Biochemist: The target is the bifunctional riboflavin kinase/FMN adenylyltransferase from Alistipes: MLIHRNFDSLPPIRRPAATIGSYDGVHAGHRAILGRIADIARERGGESVVVTFDPHPRSVVGSAPVMLLNTLPEKLALLAGTGIDHAVVVDFTPEFSRLSMEEFVERDLVGRLHVDTLLVGYNHHLGRDKRGDFDSLSELGRRSGFDVRMMPRQDVDAHKVSSTVIRGLVAGGNLRDAARCLGAPYFLSGRLAADGTVLGVESGKLLPPAGEYAVRVGRDFSDEGADARLTIGPGRALRLHGGEECLVPGNAVVTFL

The starting nanobody, numbered sequentially, is: EVQLVESGGGVVQPGGSLRLSCAASGFTIDDFHMYWVRQAPGKGPEWVSWINDDRDLTFYADSVKGRFTISRDNSKNTLYLQMNSLRPEDTALYYCATDSGDNPGFGSSSQGTLVTVSS

Every structure and binding outcome here is computed, and none is measured.

How would D102L, in the binder's CDR3 loop, change engagement with the target?

Structural biologist: It weakens predicted engagement. Binder Asp102 rests against target His30 and hydrogen-bonds to it. Leucine's side chain cannot make that bond, which may explain the loss, though the mutant's placement is too uncertain to tell.

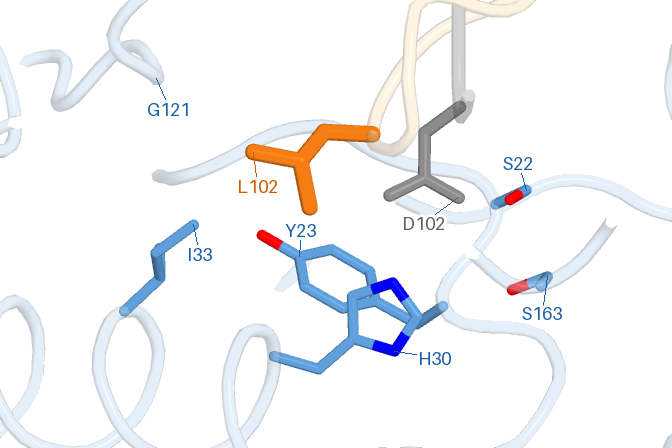
D102L, with the old side chain gray, the new one orange, and target residues including Ser22, Tyr23 and His30 blue. These views use one predicted model apiece and draw its polar contacts as dashes; the description keeps to bonds found in a majority of the models.

Biochemist: Is L57I, in CDR2, better, worse or a tie?

Structural biologist: Better in the predictions, so it becomes the current lead. Both leucine and isoleucine lie against target Lys160. Branching closer to the backbone might suit this spot, but the contacts don't explain the gain.

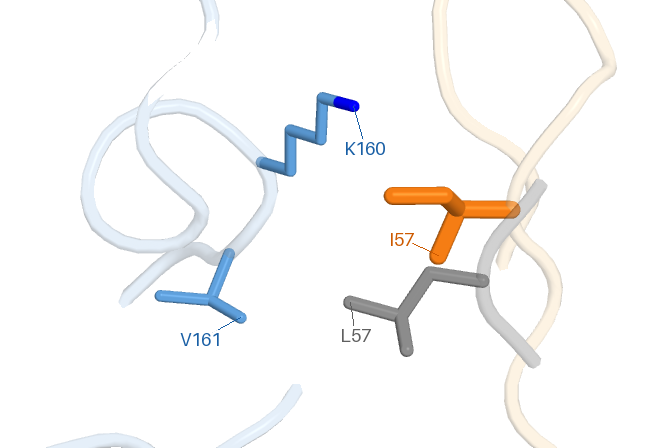
L57I beside target Lys160 and Val161.

Biochemist: Does F59W, at the end of CDR2, favor binding or disfavor it?

Structural biologist: It strongly disfavors predicted binding, so the current lead stays. Binder Phe59 makes nonpolar contact with target Val165 and Cys181. The tryptophan mutant has no reliable modelled arrangement, so I can only suggest that the larger ring is hard to accommodate in this version of the binder.

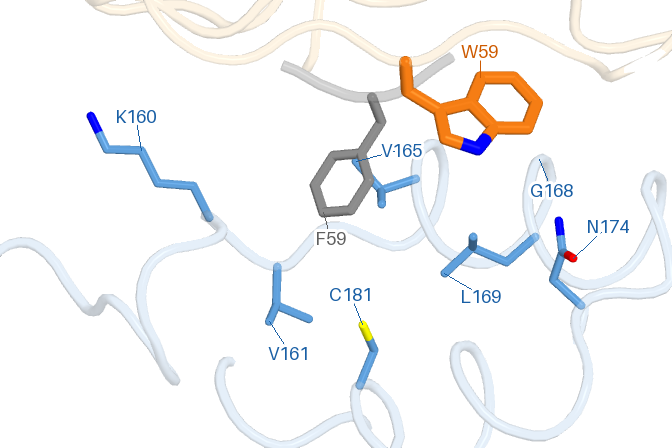
F59W with target residues including Val165, Leu169 and Cys181.

Biochemist: Is the F59V mutant a stronger binder?

Structural biologist: No, it's predicted to be weaker. Valine still touches target Val165 but no longer reaches Cys181. The binder shifts, bringing its Pro45 against target Pro65 and its Trp50 and Asp99 against target Thr164. Those additions apparently don't make up for the missing aromatic surface.

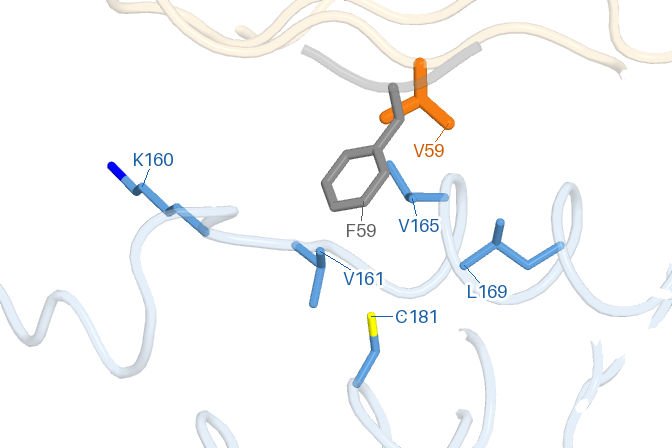
F59V with target residues including Val161, Val165 and Cys181.

Biochemist: True or false: S108Y, at the end of CDR3, changes binding very little.

Structural biologist: False; predicted binding improves greatly, and S108Y joins L57I in the current lead. Neither serine nor tyrosine touches the target consistently. Elsewhere, binder Asp53 gains a hydrogen bond to target Asn123, while binder Asp54 approaches target Asp157, a normally unfavorable pairing of like charges. Tyrosine may influence the loop's shape, but the contacts don't account for so large a gain.

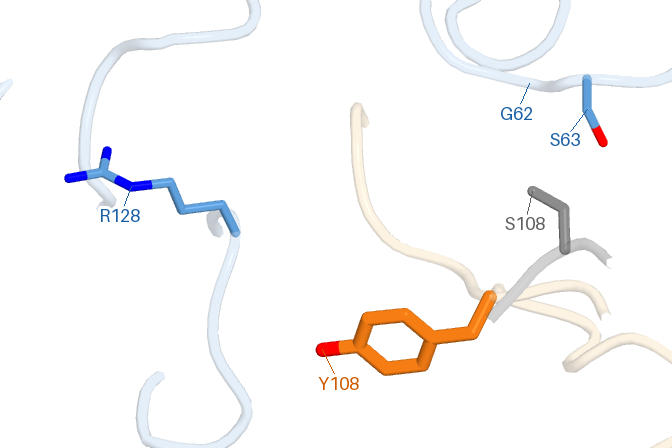
S108Y with target Gly62, Ser63 and Arg128.

Biochemist: What does Y35S, at the end of CDR1, do to engagement?

Structural biologist: It weakens modelled engagement. Binder Tyr35 hydrogen-bonds to target Arg58 and leans on Thr164, whereas serine only grazes Thr164. Binder Asn103 also loses its hydrogen bond to the backbone of target His125. Serine keeps a hydroxyl but probably lacks the reach that the ring provides.

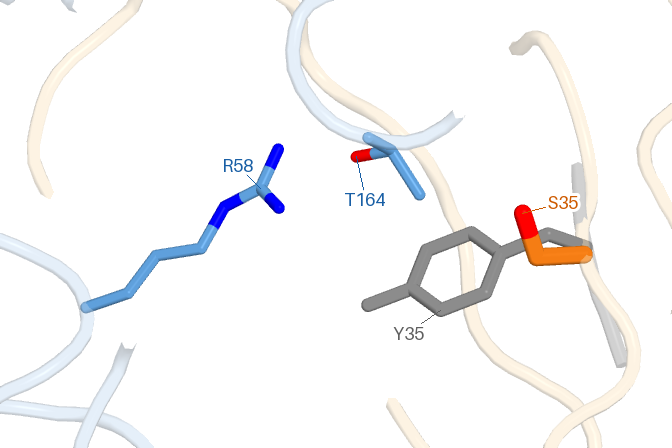
Y35S with target Arg58 and Thr164.

Biochemist: How would you tag D53I, in CDR2: better, worse or tie?

Structural biologist: A predicted tie, so the current lead keeps aspartate. Isoleucine trades the hydrogen bond to target Asn123 for packing against Tyr122 and Asn123. The close approach of binder Asp54 to target Asp157 also disappears. These gains and losses may roughly cancel.

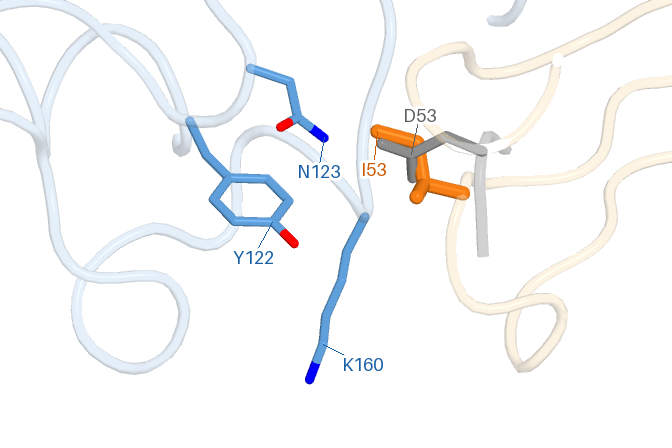
D53I with target Tyr122, Asn123 and Lys160.

Biochemist: Does P104L, in the middle of CDR3, help binding or hinder it?

Structural biologist: It hinders predicted binding. Binder Pro104 nestles among target Phe53, Pro57, Phe92 and Leu126, and leucine retains only Phe53. Since both side chains are nonpolar, proline's compact shape or its restraint on the backbone probably matters.

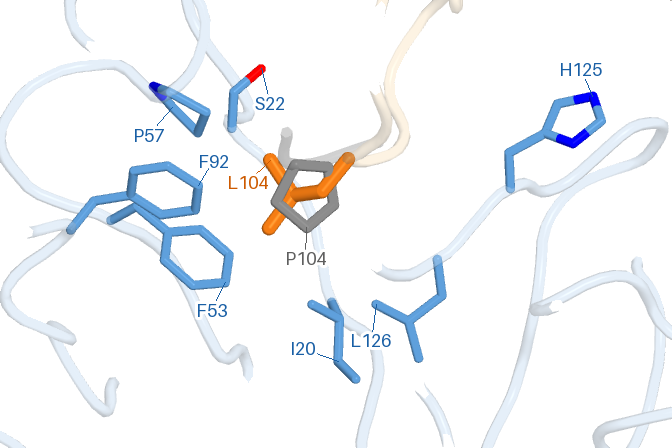
P104L with target residues including Phe53, Pro57, Phe92 and Leu126.

Biochemist: Does P104D make a stronger binder?

Structural biologist: No, it's predicted to be far weaker. Aspartate gives up proline's hydrophobic contacts and merely brushes target Ser22. The binder moves, its Trp47 leaves target Leu169, and its Asp53 and Asp62 lose hydrogen bonds to target Asn123 and Asn174, respectively. A charge is probably costly to bury in that nonpolar pocket.

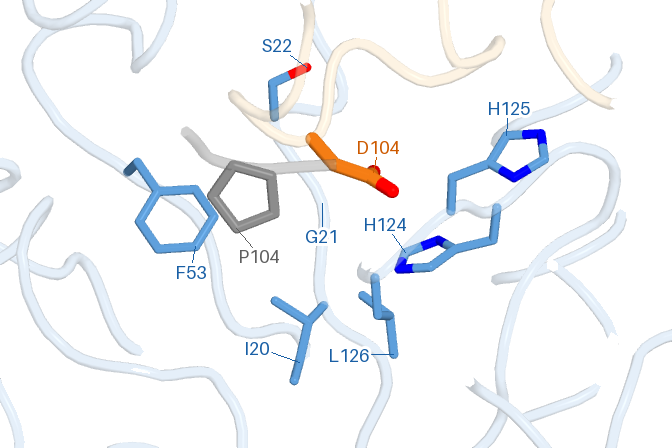
P104D with target residues including Ile20, Ser22 and Phe53.

Biochemist: True or false: P104T binds much like the current lead.

Structural biologist: False; computed binding deteriorates sharply, so proline stays. Threonine meets target His124 instead of the pocket. The binder shifts and gains contacts with target Pro65, Thr164 and Arg58, but its Trp47 loses target Val165 and Leu169, and its Phe59 loses target Cys181. Nonpolar, charged and polar replacements all fall short, which suggests that the proline ring itself suits this site.

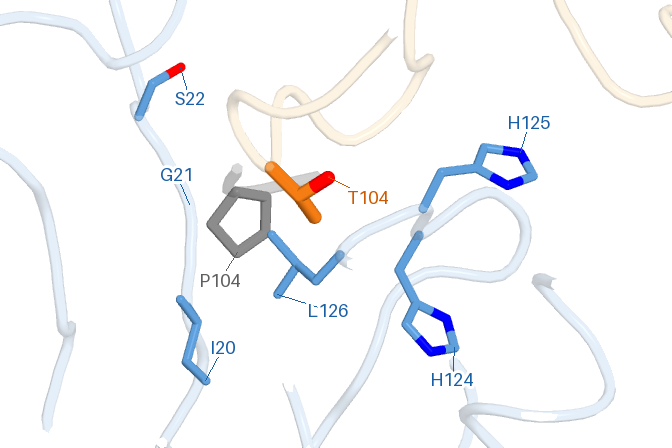
P104T, with the old binder laid onto the new pose, near target residues including His124, His125 and Leu126.

Biochemist: How would W50H, at the start of CDR2, alter engagement?

Structural biologist: It greatly weakens predicted engagement. Binder Trp50 spans target Ser162 and Val165, while histidine reaches only Val165. Binder Phe59 also parts from target Cys181, and binder Pro104 from target Leu126. The smaller, more polar ring probably covers this surface poorly and may loosen other parts of the interface.

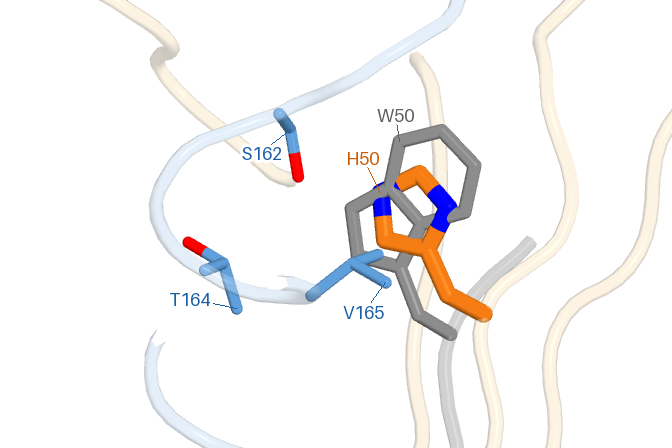
W50H with target Ser162, Thr164 and Val165.

Biochemist: Take F59W again, now with S108Y in the current lead. Better, worse or tie?

Structural biologist: Better, by prediction, and it is carried forward. Where phenylalanine touches target Val165 and Cys181, tryptophan lies along the helical residues Val165, Gly168 and Leu169. The binder repositions: its Pro45 meets target Pro65, its Trp47 moves from target Val165 and Leu169 to Met67 and Arg167, and its Asp54 draws away from target Asp157.

The same replacement fares far worse without S108Y, the only difference between the backgrounds. Binder Tyr108 may therefore support an arrangement with room for the larger ring.

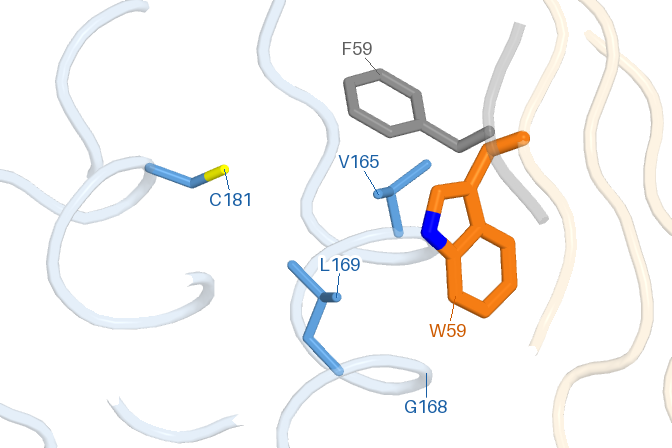
F59W with target Val165, Gly168, Leu169 and Cys181.

Biochemist: Is G105F, in CDR3, favorable or unfavorable for binding?

Structural biologist: Favorable in the predictions, and it enters the current lead. Glycine hardly reaches target His125, whereas phenylalanine settles against target Phe96, Leu99, Ser100, Met101 and Phe104. Covering this largely hydrophobic patch plausibly drives the gain.

The binder also shifts. Its Asp31 meets target Lys130, and its Asp102 gains contact with target Gly21 and a backbone-to-backbone hydrogen bond with Ser22. Meanwhile, binder Phe106 gives up target Phe92 and Ser97.

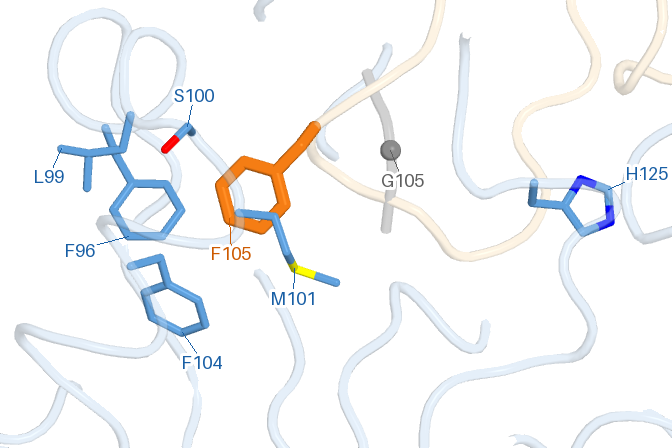
G105F with target residues including Phe96, Leu99, Met101 and Phe104.

Biochemist: Is the F105W mutant a stronger binder?

Structural biologist: No, it's expected to bind about as well, so phenylalanine stays. Tryptophan covers much the same patch, adds target Ile20 and hydrogen-bonds to the backbone of target Leu99. Binder Pro104 loses its own contact with Ile20, so the extra bulk may simply redistribute the packing.

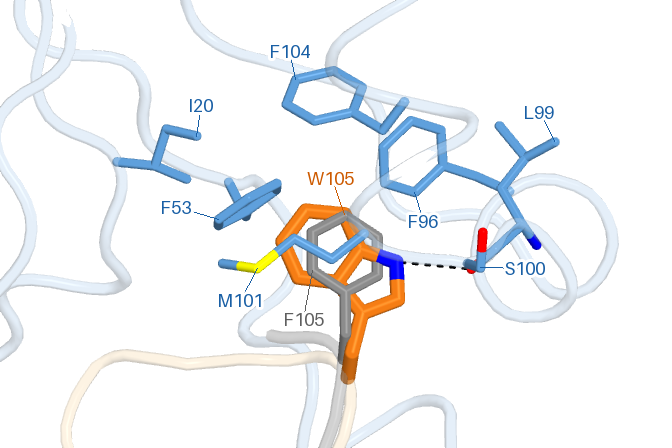
F105W with target residues including Ile20, Phe96, Leu99 and Phe104.

Biochemist: Which design ranks highest overall?

Structural biologist: The one carrying L57I, F59W, G105F and S108Y. Its predicted binding is far better than the starting design's, and its interface is modelled with confidence.

Its sequence is: EVQLVESGGGVVQPGGSLRLSCAASGFTIDDFHMYWVRQAPGKGPEWVSWINDDRDITWYADSVKGRFTISRDNSKNTLYLQMNSLRPEDTALYYCATDSGDNPFFGYSSQGTLVTVSS

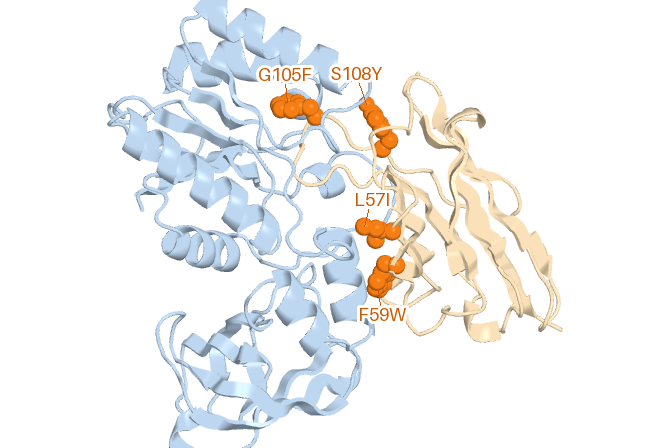
The whole final complex, with the target pale blue, the binder pale orange and the side chains that differ from the start as orange spheres.

Biochemist: What does this target want from a binder?

Structural biologist: The predictions favor a CDR3 that fits the target's hydrophobic surfaces, with compact Pro104 beside target Phe53 and Phe92, and phenylalanine or tryptophan at 105 against target Phe96 and Met101. Nearby, they favor binder Asp102 for hydrogen bonding to target His30 and Ser22.

Along the target helix around Thr164 and Val165, they favor broad aromatic side chains: binder Tyr35, Trp50 and Trp59, with Trp47 also in contact. Tryptophan at 59 helps only with Tyr108 present, which is itself favored despite having no steady contact. Isoleucine is preferred to leucine at binder position 57, while 53 accepts aspartate or isoleucine.

The predictions argue against shrinking the binder's aromatics at 35, 50 or 59, putting leucine at 102, or replacing Pro104, especially with a polar or charged residue.